User: What surface does this nanobody cover on its target, a Streptomyces SCP2 sterol-binding domain-containing protein?
Target: MALAETMKALQNKFNPSAAVGQDVTLGFDVLDEQAGGGKDYCLVIKDGSCDLREGRPPKPTCRFTMGSGLLEQIVAGRTDVAKEYKRNNVQARGDLAMLVKFGEFFPA
Starting nanobody: QVQLQESGGGLVQAGGSLRLSCAKSGRFRFIRHMGWFRQAPGKEREFVAAIDKKDGSTNYADSVKGRFTILRDKGMNTAYLQMNSLEPEDTAVYYCAAGPRRFTSPEYVLFWGQGTQVTVSS

The two are predicted to dock like this:
Amino acid sequence: MALAETMKALQNKFNPSAAVGQDVTLGFDVLDEQAGGGKDYCLVIKDGSCDLREGRPPKPTCRFTMGSGLLEQIVAGRTDVAKEYKRNNVQARGDLAMLVKFGEFFPA
Amino acid sequence: QVQLQESGGGLVQAGGSLRLSCAKSGRFRFIRHMGWFRQAPGKEREFVAAIDKKDGSTNYADSVKGRFTILRDKGMNTAYLQMNSLEPEDTAVYYCAAGPRRFTSPEYVLFWGQGTQVTVSS
């Protein structure tokens, strides 16, 4: 699955009810292990909406760093971002409460 | 997760040499690059050198090309910066940097060391 399709699939899982009163930006630094590069996306979550954008936001609420294959597994519901953070497969910078909030925003 | 610990800093006369070391510990399986930045008083942290674990390729700031050499051990658990022909302008705190993406600016660095002072006297 192309990375853009994976990010769109994540956006489509968004639960608007979990985001009442929320104003957060989640950054995604998604790695291509083979090419040694990566691509940045973000999800802007405000008052029940979730907007998907390309790019590296300068001051996200939290930025997650992970391989694209793991992102696919998270979107498929086979694992979650908090679990993979504890396993050292995801790095998170910023407000670490977003590790828990992620599952509320994007239920399996 | 990952910790970086620098050593080898100190005071040296202009024209002299120093070798910095950076030991990486902890786990994050996507560390492909290690390198060095430096920060002189009143200045922004600037790129010095980086090395790619996979292909061994190196990248240097123009101001240090030909004088500094970045090296690594097998497996890239330790990176080194050999600094020759040192000038007073090389005086700075030197920071080890590591991360999964190639970096020439601080925003792509995932892990930082605490820094080691290098002072070059005239």
């Amino acid at each position: 699955m192309a990375l853009a399709e994976t990010m769109k699939a994540l956006q489509n899982k968004f639960n608007p009810s979990a985001a009442v009163g929320q104003d957060v930006t989640l950054g995604f630094d998604v790695l291509d292990e083979q090419a040694g590069g990566g691509k940045d996306y973000c999800l802007v979550i405000k008052d029940g909406s979730c907007d998907l954008r390309e790019g590296r936001p300068p001051k996200p609420t939290c930025r997650f760093t992970m391989g694209s294959g793991l992102l696919e597994q998270i979107v498929a519901g086979r694992t979650d971002v908090a679990k993979e953070y504890k396993r050292n497969n995801v790095q998170a910078r910023g407000d670490l409460a977003m590790l828990v909030k992620f599952g509320e925003f994007f239920p399996a | 997760q990952v910790q970086l610990q620098e050593s080898g800093g100190g005071l040296v006369q202009a024209g002299g040499s120093l070798r910095l070391s950076c030991a990486k510990s902890g786990r994050f399986r996507f560390i492909r690059h290690m390198g060095w930045f430096r920060q002189a008083p009143g200045k922004e942290r600037e790129f010095v050198a980086a090395i790619d674990k996979k292909d061994g390729s190196t990248n240097y700031a123009d101001s240090v090309k030909g004088r500094f050499t970045i090296l690594r051990d097998k497996g890239m658990n330790t990176a080194y910066l050999q600094m020759n022909s040192l000038e007073p302008e090389d005086t700075a705190v030197y920071y080890c940097a590591a991360g999964p993406r190639r970096f020439t600016s601080p925003e792509y660095v995932l892990f930082w060391g605490q820094g080691t002072q290098v002072t070059v006297s005239s």

Model: It covers several strands and adjoining loops, mainly through CDR1 and CDR3. Numbering runs sequentially along each chain. All structures and binding effects here are computed, not measured.

User: How does a mutant with serine in place of Arg29 fare in the predictions?

Model: About equally, so the parent sequence stays. This CDR1 position trades its salt bridge with target Glu33 for hydrogen bonds to Asn88 and Asn89, which may compensate.

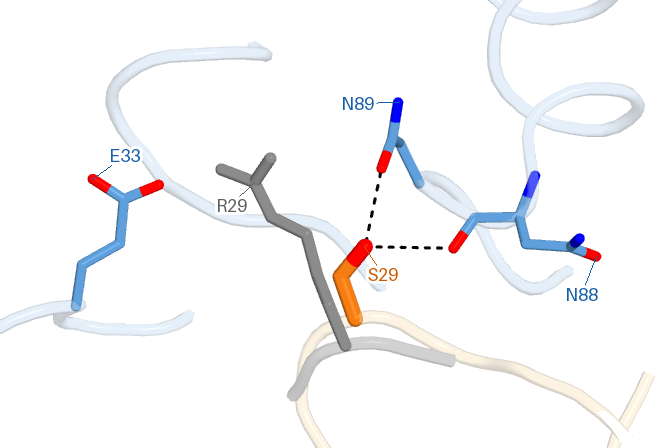
Serine in place of Arg29 near target Glu33, Asn88 and Asn89, with the old side chain gray, the new orange and target residues blue. Throughout, dashed lines are the polar contacts of just the one model drawn; some don't hold up in repeat predictions, and the text doesn't count them.

User: Is leucine in place of Phe28 harmful or helpful?

Model: Harmful, the predictions suggest. The CDR1 ring lies against target Thr65, Val90 and Gln91, whereas leucine meets Asn88 and Gln91, and Arg29 loses its salt bridge. A broad ring probably seats the loop better.

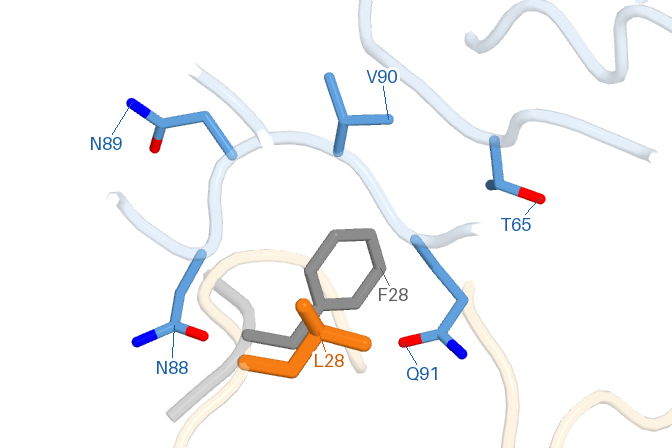
Leucine in place of Phe28 near target Thr65, Val90 and Gln91.

User: Is predicted binding diminished with tyrosine in place of Arg101?

Model: Yes, greatly. This CDR3 arginine pairs with target Asp29 and Asp40, which a neutral ring cannot do by charge. The mutant cannot be placed reliably, so its contacts are unknown.

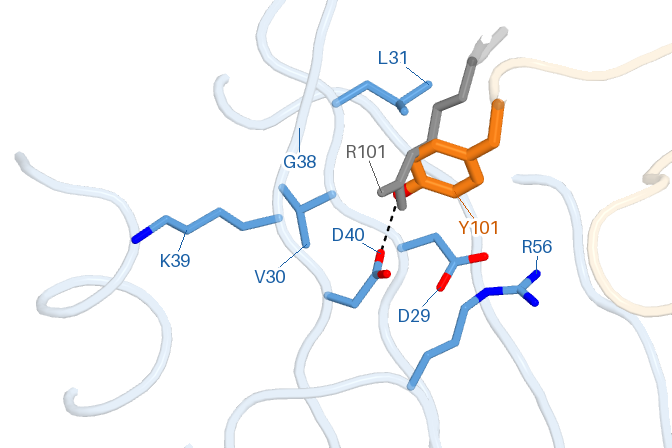
Tyrosine in place of Arg101 near target Asp29 and Asp40.

User: Is complex formation favoured or disfavoured by tyrosine in place of Phe30?

Model: Favoured, as modelled, and this becomes the parent sequence. The CDR1 ring keeps target Leu31, Glu33 and Gly67 and adds Met66. Its hydroxyl allows hydrogen bonds to Glu33 and the Gly67 backbone, likely suiting this partly polar patch.

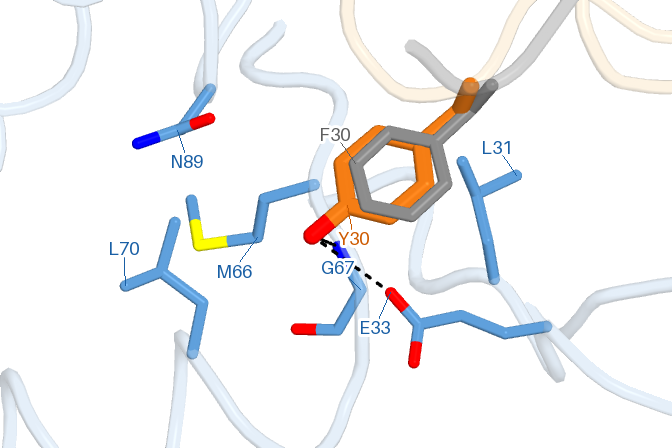
Tyrosine in place of Phe30 near target Leu31, Glu33, Met66 and Gly67.

User: What is the net effect of valine in place of Arg32?

Model: A large predicted loss. The arginine rests against target Gly36, which valine seems too short to reach. Its CDR1 neighbours also lose contacts with target Asn88 and Met66.

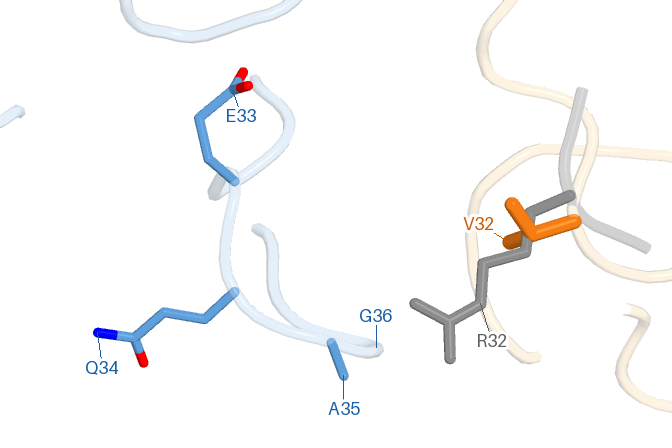
Valine in place of Arg32 near target Ala35 and Gly36.

User: How does serine in place of Pro100 compare with the parent sequence?

Model: It is predicted to fare better, and is carried forward. Both residues touch target Leu31. Arg101 gains contact with target Gly37 while Leu110 leaves Gln91, so removing proline's rigid ring may let CDR3 settle differently.

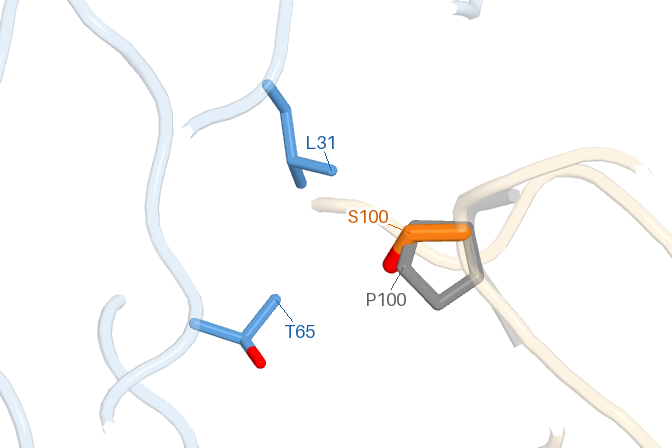
Serine in place of Pro100 near target Leu31 and Thr65.

User: Does isoleucine in place of Arg29 help or harm?

Model: It harms predicted binding. Contacts with target Asn88 and Asn89 persist, but the Glu33 salt bridge goes. Unlike serine, isoleucine has no side-chain hydrogen bond to offer instead, which may explain the difference.

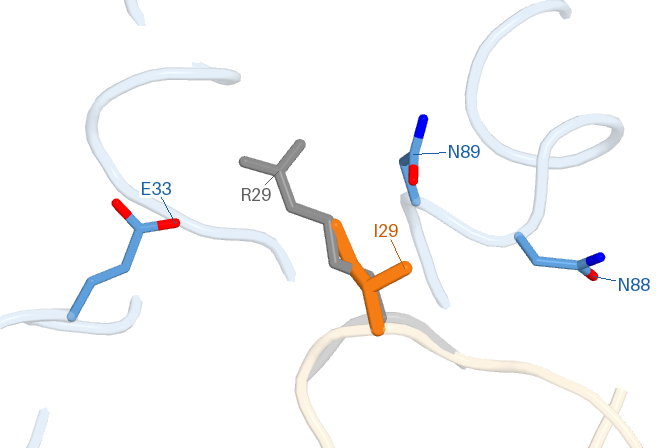
Isoleucine in place of Arg29 near target Glu33, Asn88 and Asn89.

User: Is binding diminished when isoleucine in place of Arg29 comes with arginine in place of Ser57?

Model: Yes, it is predicted to be. The salt bridge to target Glu33 is again missing, and Arg101 slips off Gly37. Position 57, in CDR2, makes no lasting contact either way, and its arginine does not rescue the mutant.

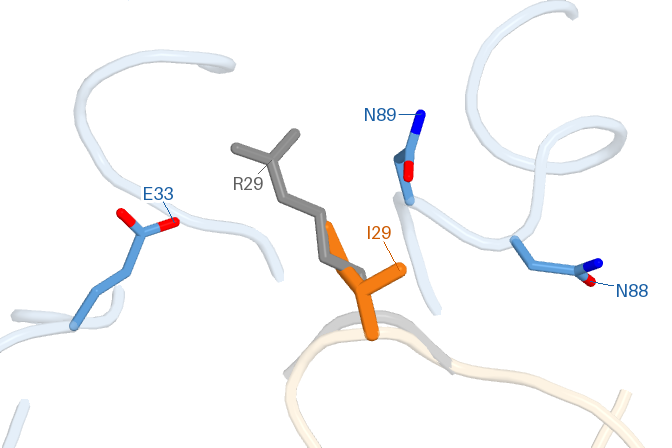
Isoleucine in place of Arg29 in the double mutant, near target Glu33, Asn88 and Asn89.

User: Is the complex favoured by leucine in place of Arg32 together with glutamine in place of Tyr108?

Model: Strongly disfavoured, by prediction. Leucine loses target Gly36, and glutamine only grazes target Arg56, where the CDR3 tyrosine rested. Either mutation, or both, could be responsible.

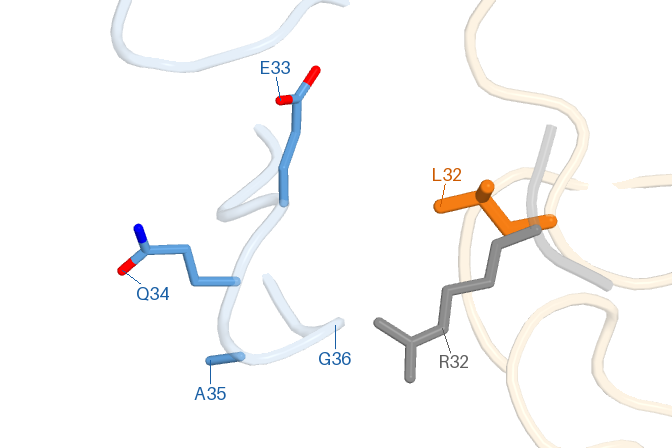
Leucine in place of Arg32 near target Ala35 and Gly36.

User: What is the net effect of arginine in place of Tyr30 with glutamine in place of Glu107?

Model: A large loss in computed binding. Arg30 pairs with target Glu33 but gives up Met66, Gly67 and Asn89, while Arg29 loses its own bridge to Glu33. In CDR3, Gln107 keeps the backbone hydrogen bond to target Arg56. The missing ring is the likelier cause, though neither mutation is isolated.

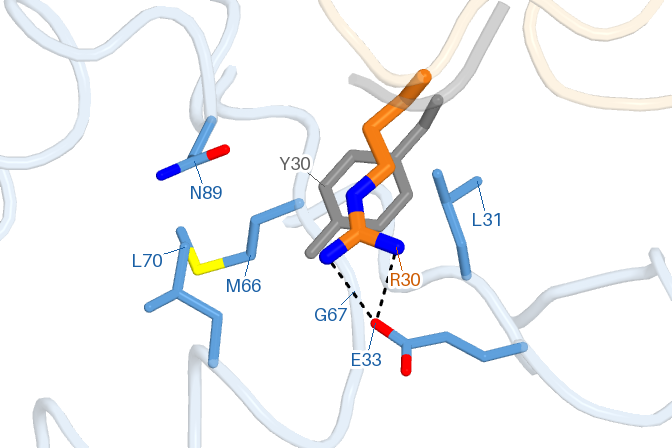
Arginine in place of Tyr30 near target Leu31, Glu33, Met66 and Gly67.

User: How does lysine in place of Arg101 fare?

Model: Worse, in the predictions. Lysine keeps both salt bridges but loses target Gly37 and a hydrogen bond to the Gly38 backbone. Arginine's broad, flat tip seems to supply more than charge.

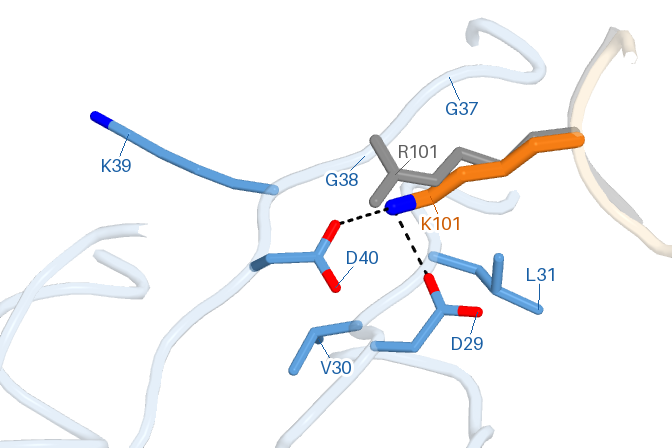
Lysine in place of Arg101 near target Asp29, Gly37, Gly38 and Asp40.

User: Is glutamine in place of Arg32 helpful or harmful?

Model: Harmful, as modelled. Glutamine is polar but shorter and uncharged, and does not hold target Gly36. Arg101 also loses the adjacent Gly37.

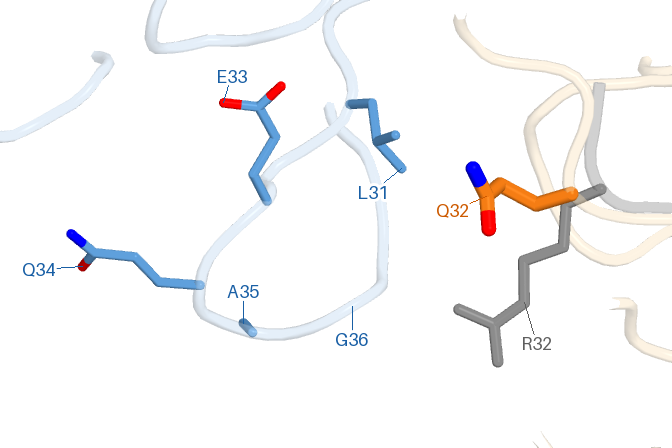
Glutamine in place of Arg32 near target Glu33 and Gly36.

User: On the current parent sequence, does tyrosine in place of Arg101 diminish binding?

Model: Yes, a steep drop is predicted. Tyrosine lies along target Asp29 to Leu31 and hydrogen-bonds to Asp40 and the Val30 and Lys39 backbones. These contacts apparently cannot replace two salt bridges.

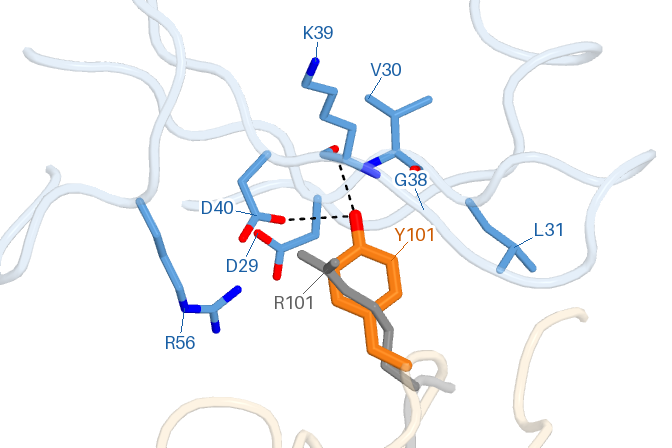
Tyrosine in place of Arg101 near target Asp29, Val30, Lys39 and Asp40.

User: Does asparagine in place of Arg32 favour or disfavour the complex?

Model: It is predicted to disfavour it. Contact with target Gly36 disappears again. Arginine's reach or charge may matter, though so modest a contact hardly explains the consistent losses.

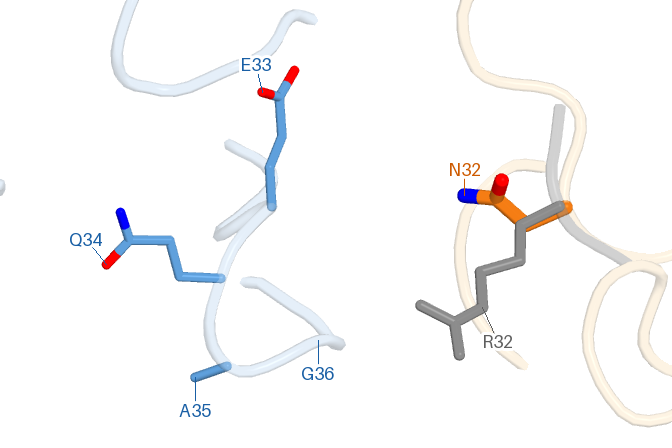
Asparagine in place of Arg32 near target Ala35 and Gly36.

User: What net effect does proline in place of Arg27 have?

Model: A large expected loss. Proline still touches target Asn88, but Phe28 loses Thr65 and Asn89, and Arg29 loses Glu33. Its constrained backbone probably distorts CDR1.

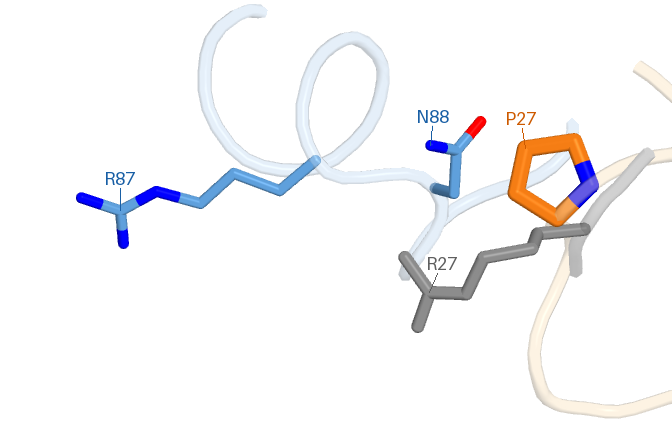
Proline in place of Arg27 near target Arg87 and Asn88.

User: How does arginine in place of Leu110 fare?

Model: Far worse, with no reliable complex predicted. This CDR3 leucine sits against target Thr65, with a backbone hydrogen bond to Arg93. A long, positive side chain may crowd the site or repel Arg93.

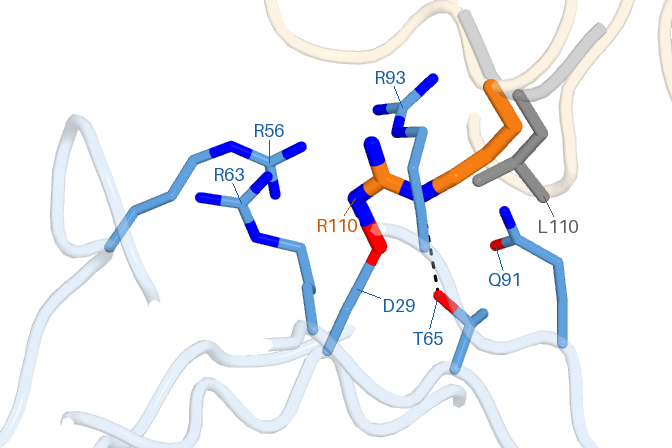
Arginine in place of Leu110 near target Thr65, Gln91 and Arg93.

User: Is arginine in place of Ser57, with tyrosine in place of Phe103, harmful or helpful?

Model: Helpful, the predictions say, and both are kept. Neither position, in CDR2 and CDR3 respectively, holds the target before or after. Tyr108 gains a hydrogen bond to target Asp40, but the cause is unclear, and neither mutation can be credited alone.

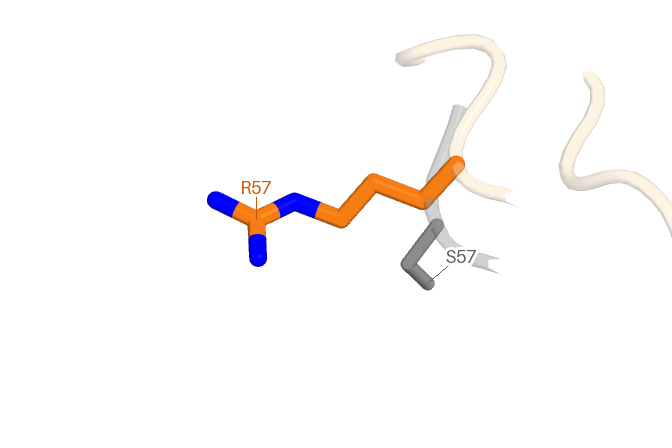
Arginine in place of Ser57, with no target residue close enough to draw.

User: Which design is best overall?

Model: That double mutant, carrying Tyr30, Arg57, Ser100 and Tyr103. Its interface is confidently modelled, and it is predicted to bind far better than the starting nanobody.
Final sequence: QVQLQESGGGLVQAGGSLRLSCAKSGRFRYIRHMGWFRQAPGKEREFVAAIDKKDGRTNYADSVKGRFTILRDKGMNTAYLQMNSLEPEDTAVYYCAAGSRRYTSPEYVLFWGQGTQVTVSS

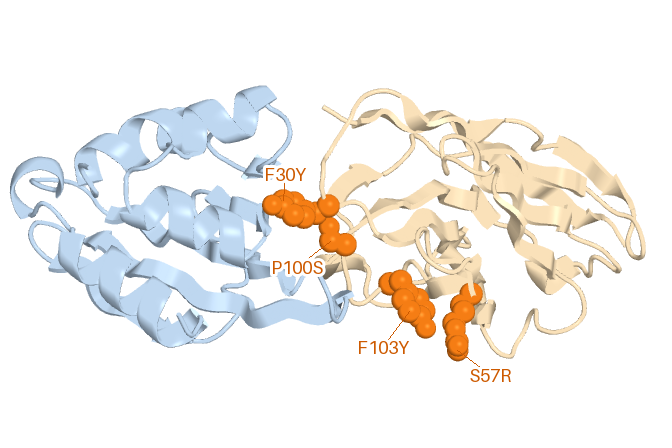
The final complex, with the target pale blue, the binder pale orange and side chains that differ from the start as orange spheres.

User: What does this target want from a binder?

Model: In CDR1, the predictions favour phenylalanine at 28 over target Thr65 and Val90, and tyrosine at 30 to combine packing on Leu31 with a hydrogen bond to Glu33. Position 29 seems to want a polar side chain. Arginine is preferred at 32, although its Gly36 contact is absent from the final model.

In CDR3, they favour serine over proline at 100, arginine at 101 for target Asp29 and Asp40, and leucine at 110 against Thr65. Tyr108 lies against target Arg56, though it is never changed alone. Arg57 and Tyr103 are supported only as a pair.

They argue against proline at 27, leucine at 28, isoleucine at 29, shorter neutral residues at 32, lysine or tyrosine at 101, and arginine at 110.